A binder for this site on the TonB family C-terminal domain-containing protein from Algoriphagus faced a mixed surface. Methionines and branched hydrocarbon side chains offered area to bury, but charged residues and backbone amides lay among them, and polar groups are costly to strip of water unless they find a new partner.

Target sequence: MKTNAKPIIMTTLMMFMIFFMNVQEGTAQTQEVHQEVDVMPQPPGGMSGLMAFMSENLKYPEQAKEKGVEGVVIVSFVVQKDGSISNPEILRGIGAGCDEEAIRVVKAFPSWTPGEKDGEKVNTQIQLPVKYML

Starting minibinder, 86 residues: MEEEFKDSSFDLFARWMSDYYRKYPEYFEILERFYRERRKLSDPEEIEALFQKYEAELERLAKEKGGISNQDLMIIKLLLGLLAQD

In silico complex, binder last:
Amino acid sequence: MKTNAKPIIMTTLMMFMIFFMNVQEGTAQTQEVHQEVDVMPQPPGGMSGLMAFMSENLKYPEQAKEKGVEGVVIVSFVVQKDGSISNPEILRGIGAGCDEEAIRVVKAFPSWTPGEKDGEKVNTQIQLPVKYML
Amino acid sequence: MEEEFKDSSFDLFARWMSDYYRKYPEYFEILERFYRERRKLSDPEEIEALFQKYEAELERLAKEKGGISNQDLMIIKLLLGLLAQD
Repeated sequence: MKTNAKPIIMTTLMMFMIFFMNVQEGTAQTQEVHQEVDVMPQPPGGMSGLMAFMSENLKYPEQAKEKGVEGVVIVSFVVQKDGSISNPEILRGIGAGCDEEAIRVVKAFPSWTPGEKDGEKVNTQIQLPVKYML
Repeated sequence: MEEEFKDSSFDLFARWMSDYYRKYPEYFEILERFYRERRKLSDPEEIEALFQKYEAELERLAKEKGGISNQDLMIIKLLLGLLAQD
């Protein structure tokens, strides 16, 4: 026997209303990526947290060590307005596996604090230098 | 040849970052000064304090002079962070 709950119609309408509200929030989620913002995204734990994360996670490729390859790789990625990381790509590479390793570490980032423009959180492009020194 | 007191490691770094070095020489003077002070430190708390001081100096220069985007200022601050790790 039913537990004297309200009609199934009322429950179904509430589910549609919740779904509709969620869809409305997502439908305006433009894929616009800003390069110029009022407040830049922030790494978790600030610069100290970023430095710690890179120190713990960045690995010097064996090929690069063997060939004595050193330099700075520039990785572009997007900090989305929800803080997630997307679209990592190499703007300036040094080869020898370093470029691929830089991408791997960027994909492993925890969420960042998103950037802001006109008081709103926005998707923001970041260029991150990644240093390889022997 | 003299000891590499001119921070030849910093010079190599600056050459690899030449696009920003040429565009923002005043900012790179600040980065160079930071590195000279930073390499004298080993205490993480002192390094963090030095980093905060120089990050604020970069921000003051940006307000005073203009002509740098928030994106490029962020890149300069990230370079400051890389130097702090040394």

The binder's fifth helix lay across the target's strand around Q127 and P129, while its first helix approached target V72. All structures and outcomes here were computed predictions, untested by experiment. Each mutant carried one or more swaps in the binder and was compared with the current lead, initially the starting design.

## Mutant 1: L82M

Binder L82, in the fifth helix, rested against target P129 and K131, with a backbone hydrogen bond to the latter. Grafting L82M onto the current lead loosened its predicted grip. Methionine kept both neighbors and reached target V130, but the hydrogen bond disappeared, a loss that may have outweighed the added packing.

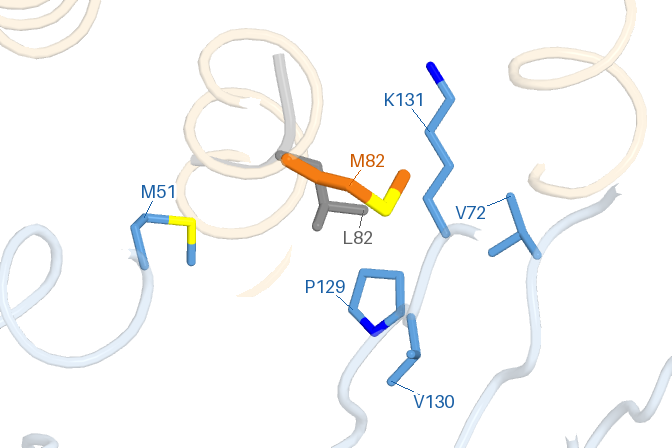
L82M, with the old side chain gray, the new one orange, and target residues including P129, V130 and K131 blue. Here and below, any dashes link polar atoms that lie close in one sampled model; only those that persist from model to model count as bonds in the text.

## Mutant 2: N70Q

Binder N70, at the start of the fifth helix, hydrogen-bonded to the backbone of target V37 and touched target M40. The N70Q change hurt predicted binding severely. The binder could no longer be placed reliably. Glutamine's extra methylene may have carried the amide past its backbone partner.

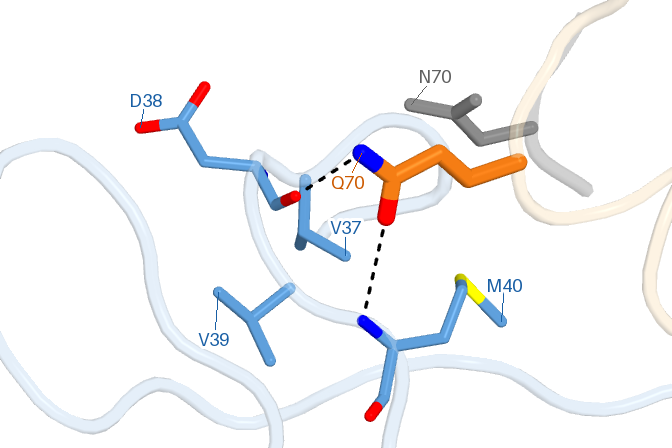
N70Q beside target V37, D38 and M40.

## Mutant 3: Q71Y

Binder Q71 lay against target M40 and hydrogen-bonded to the backbone of target Q125. Against the current lead, Q71Y was predicted to be far weaker. Its placement was uncertain, but a rigid phenol was probably a poor substitute for a flexible amide.

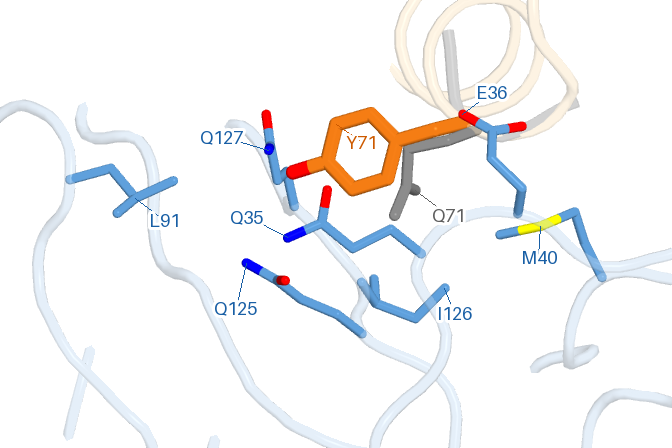
Q71Y laid onto the earlier design's pose, near target M40, Q125 and Q127.

## Mutant 4: Q71F

Phenylalanine replaced the same glutamine, the partner of target M40 and Q125. Grafting Q71F onto the current lead greatly loosened its modelled grip. Again no dependable pose emerged. Since rings with and without a hydroxyl fared alike, bulk or loss of the amide was the likely cause.

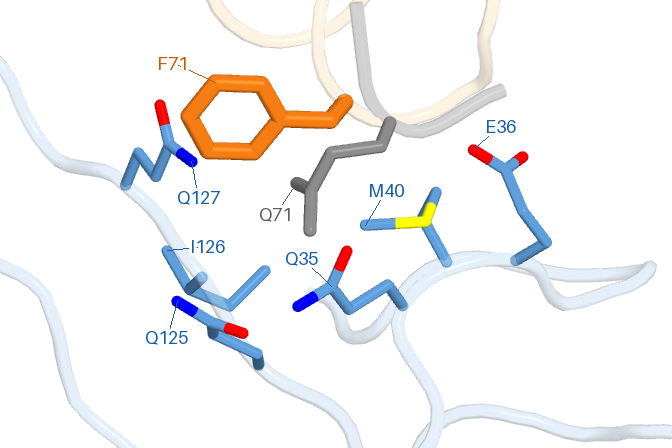
Q71F laid onto the earlier design's pose, near target M40, Q125 and I126.

## Mutant 5: S69K

Binder S69, in the loop before the fifth helix, had no consistent contact with the target. The S69K change was about neutral for predicted binding and was not kept. Lysine brushed target E36 without forming a salt bridge, perhaps gaining too little to pay for restraining its long side chain.

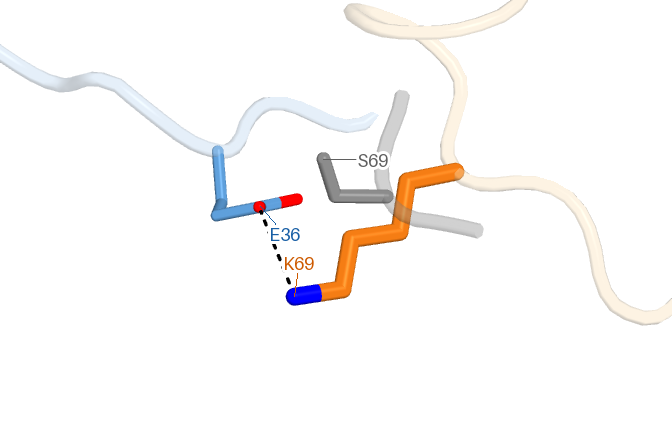
S69K beside target E36.

## Mutant 6: G81F

Binder G81, in the fifth helix, only grazed target M51. Compared with the current lead, G81F was computed to be weaker. The ring settled against M51, but binder F13 lost contact with target V72, suggesting that added bulk here shifted the binder elsewhere.

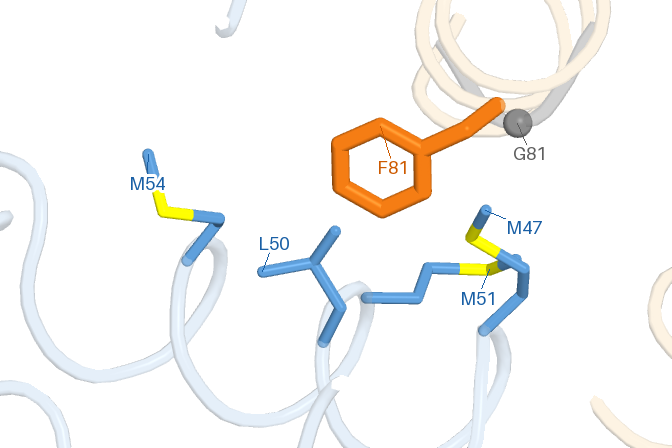
G81F among target M47, L50, M51 and M54.

## Mutant 7: N70P

Proline replaced binder N70, which met target M40 and the V37 backbone. Grafting N70P onto the current lead weakened its expected hold, and the binding geometry was left unclear. Proline often suits the start of a helix, but it has no side-chain amide, which plausibly explained the loss.

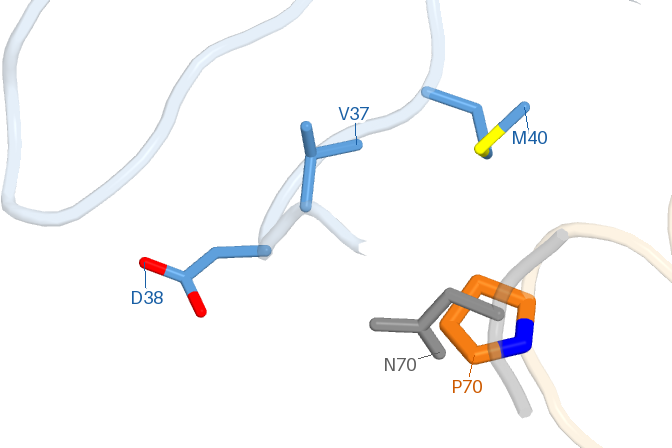
N70P near target V37, D38 and M40.

## Mutant 8: F13Y

Binder F13, in the first helix, leaned on target V72. The F13Y change helped predicted binding greatly, and this mutant became the current lead. Tyrosine retained V72 while touching and hydrogen-bonding to target K131. Binder L12 gained contact with target M133, binder L82 reached target M51, and binder D19 formed a salt bridge with target R92, although L82 lost its backbone bond to K131. The added hydroxyl probably helped seat the first helix.

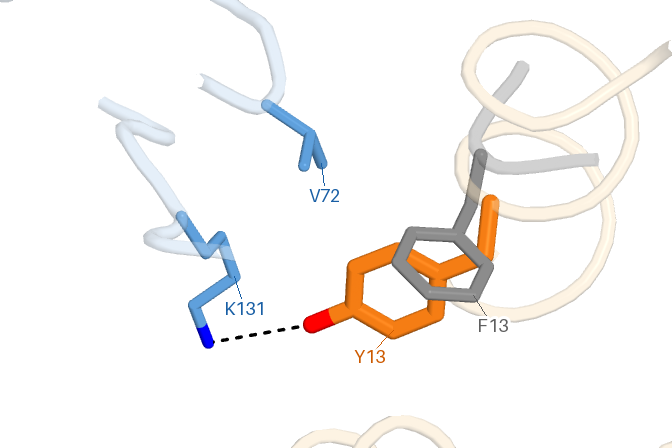
F13Y beside target V72 and K131.

## Mutant 9: S69Y+K77F

In the current lead, binder S69 now hydrogen-bonded to target E36, and binder K77, in the fifth helix, skimmed target M47. Against that lead, S69Y+K77F was predicted to be much weaker. The complex could not be modelled reliably. Two new rings may have crowded the interface, but neither swap could be blamed individually.

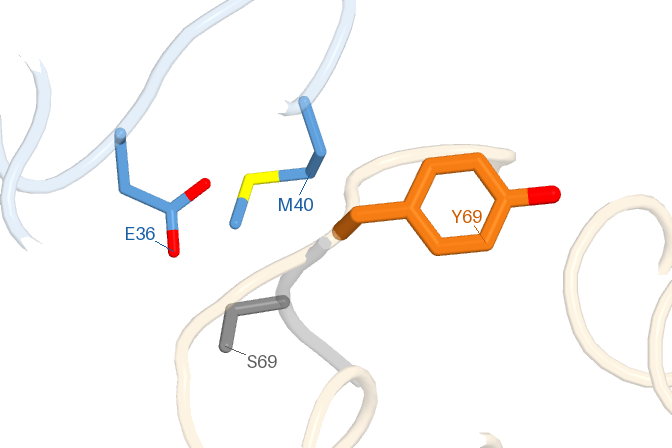
S69Y, with the mutant laid onto the earlier design's pose, near target E36 and M40.

## Mutant 10: Y13N

Binder Y13 touched target V72 and K131 and hydrogen-bonded to the lysine. Grafting Y13N onto the current lead loosened its computed grip. Asparagine made no lasting contact. Binder W16 left target E70, G71 and M133 for I74, and binder Q71 gained a bond to the target's Q35 backbone. The short polar side chain apparently could not span the gap.

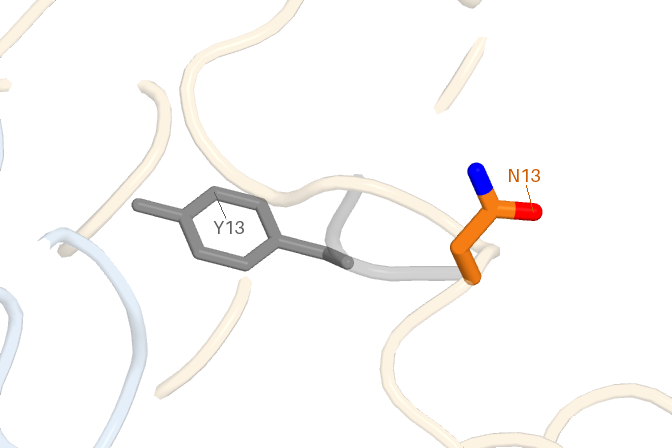
Y13N, with the old binder laid onto the new pose and no target residue close enough to draw.

## Mutant 11: L78V

Binder L78, midway along the fifth helix, nestled among target M47, L128 and P129. The L78V change helped predicted binding and was carried forward. Valine kept the same partners, and binder I75 now reached P129 too. A shorter side chain may have let the helix sit closer.

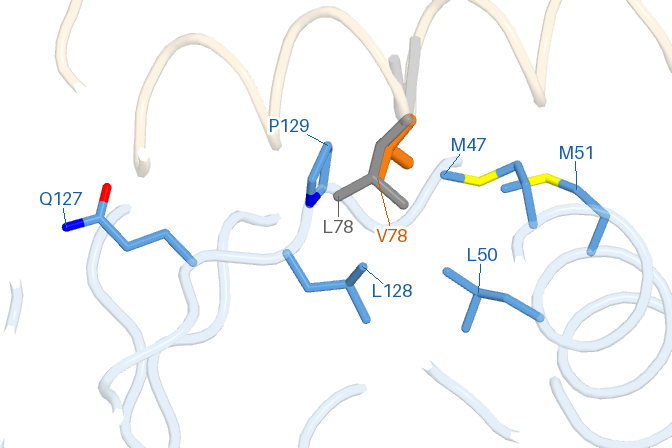
L78V among target M47, L128 and P129.

## Mutant 12: N70E

Binder N70 still touched target M40 and bonded to the V37 backbone. Relative to the current lead, N70E was modelled as far weaker. Glutamate kept M40 but lost the hydrogen bond. A carboxylate cannot donate one, and together with glutamine and proline it suggested that both asparagine's length and its amide mattered.

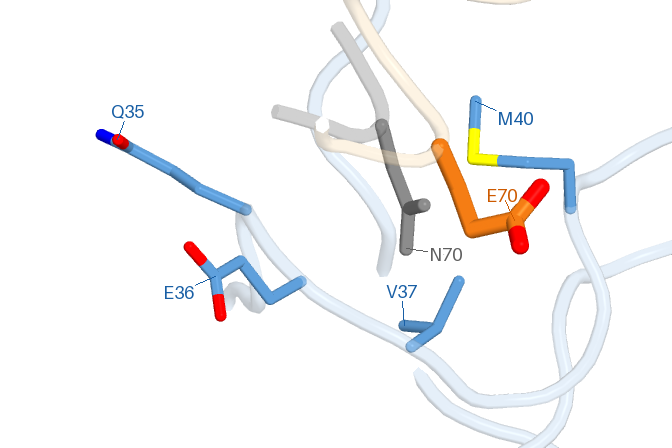
N70E near target E36, V37 and M40.

## Mutant 13: D86N

The binder's C-terminal D86 formed a salt bridge with target K131. Grafting D86N onto the current lead sharply loosened its predicted grip. Asparagine made only glancing contact with the lysine. Because the swap nearly preserved shape, the missing charge was the likely cause.

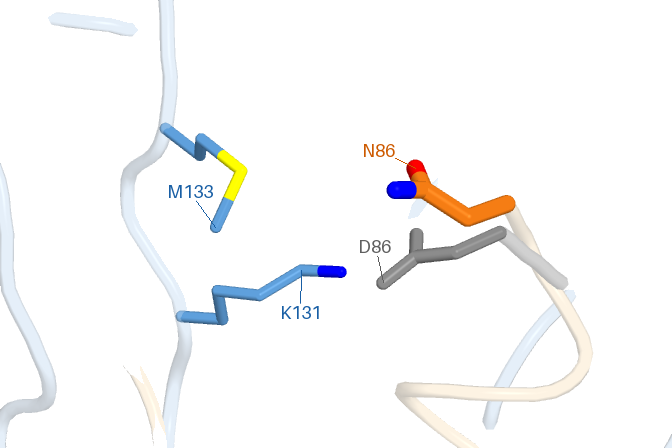
D86N beside target K131 and M133.

## Mutant 14: Y13I+M74F

Binder Y13 touched and hydrogen-bonded to target K131, while binder M74, in the fifth helix, lay against target M40 and W112. The Y13I+M74F change helped predicted binding, and both swaps entered the current lead.

Phenylalanine kept methionine's partners and added target M47 and I126. Isoleucine touched K131 without a hydrogen bond, which binder S9 now supplied. Binder L12 gained target E70 and G71, whereas binder W16 lost target M133 and binder D86 lost its salt bridge. Fuller hydrophobic packing plausibly outweighed these losses, but neither swap was tested alone.

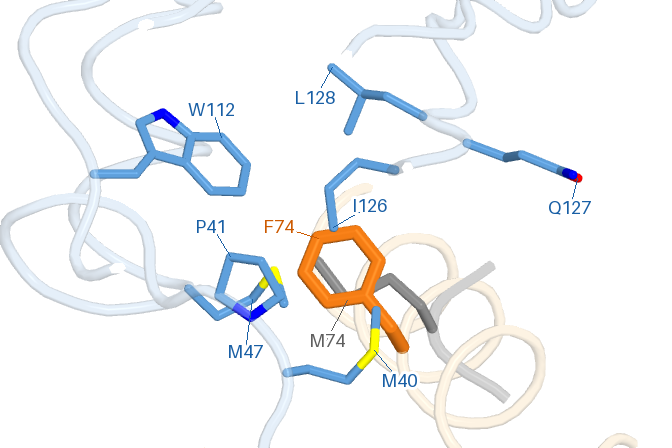
M74F among target M40, M47, W112 and I126.

## Mutant 15: W16H+Q85K

Binder W16, in the first helix, covered target G71, V72 and I94 and made a backbone hydrogen bond to target R92. Binder Q85, ending the fifth helix, touched target M51 and bonded to its backbone. Against the current lead, W16H+Q85K was predicted to be roughly equivalent, and it was not kept.

Histidine retained G71 and V72, and lysine retained M51, but neither kept its hydrogen bond. Binder Q71 traded packing against target I126 and Q127 for a bond to the Q35 backbone, and binder I75 left target P129. The contacts did not explain why these losses cost so little.

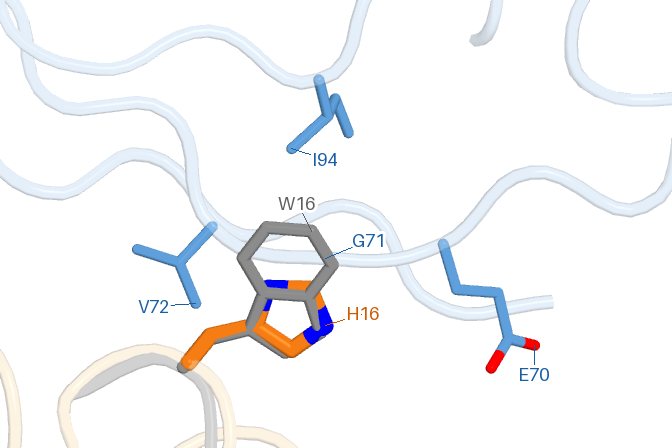
W16H near target G71, V72 and I94.

## Mutant 16: V78I

Binder V78 sat among target M47, L128 and P129. Grafting V78I onto the current lead left its expected grip essentially unchanged, so valine stayed. Isoleucine kept those neighbors, although binder D19 lost its salt bridge to target R92 and binder Q71 its packing against target I126 and Q127. Since isoleucine is as large as leucine, branching near the backbone may have explained valine's earlier advantage better than size did.

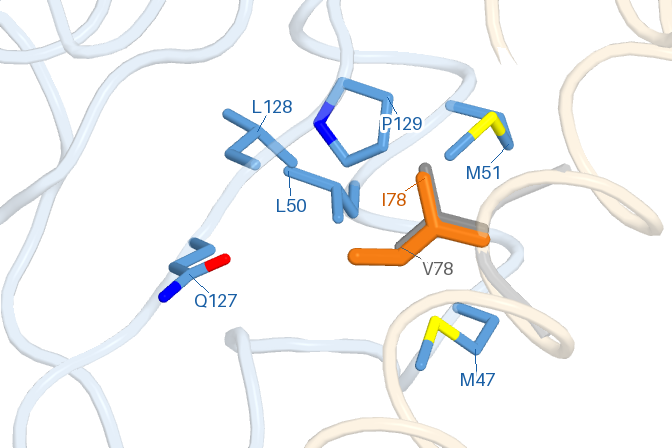
V78I among target M47, L128 and P129.

## Mutant 17: I13W

Binder I13 rested against target K131. The I13W change hurt predicted binding. Tryptophan touched target V72 as well as K131, and binder W16 regained target M133. However, binder S9 lost its bond to K131, and binder L12 left target E70 and G71. The large indole probably displaced its neighbors on the first helix.

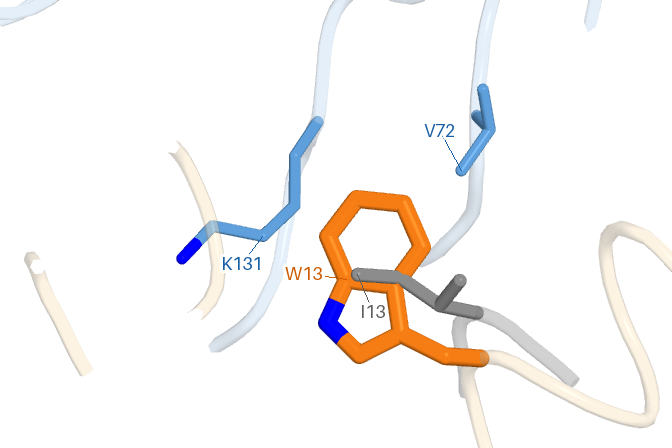
I13W beside target V72 and K131.

## The final design and the target's preferences

Mutant 14 ranked best overall. It differed from the start by F13I+M74F+L78V and was predicted to bind far better, with a confidently modelled interface.

Final sequence: MEEEFKDSSFDLIARWMSDYYRKYPEYFEILERFYRERRKLSDPEEIEALFQKYEAELERLAKEKGGISNQDLFIIKVLLGLLAQD

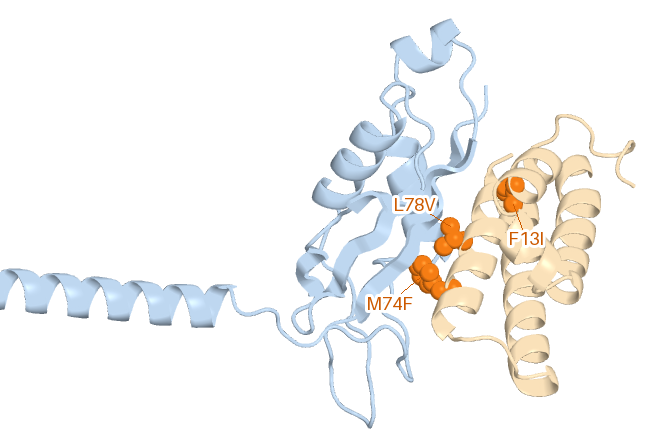
The final complex, with the target pale blue, the binder pale orange, and side chains that differ from the start as orange spheres.

The predictions favored a fifth helix with polar anchors and a hydrophobic middle. Binder N70 bonded to the target backbone at V37 and D38, and binder Q71 at Q125 and Q127. Valine or isoleucine at binder position 78 suited target M47, L128 and P129, flanked by binder I75 and L79, and leucine was preferred to methionine at position 82. Phenylalanine at binder position 74, facing target M40 and W112, was favored together with isoleucine at 13.

The predictions also favored polar partners for target K131. While binder Y13 was present, its hydroxyl and the charge of binder D86 appeared valuable, whereas the final design used binder S9, with I13 packing alongside. They disfavored replacing the amides at binder positions 70 and 71, introducing rings at 81 or at 69 and 77 together, and giving position 13 a side chain as short and polar as asparagine or as bulky as tryptophan.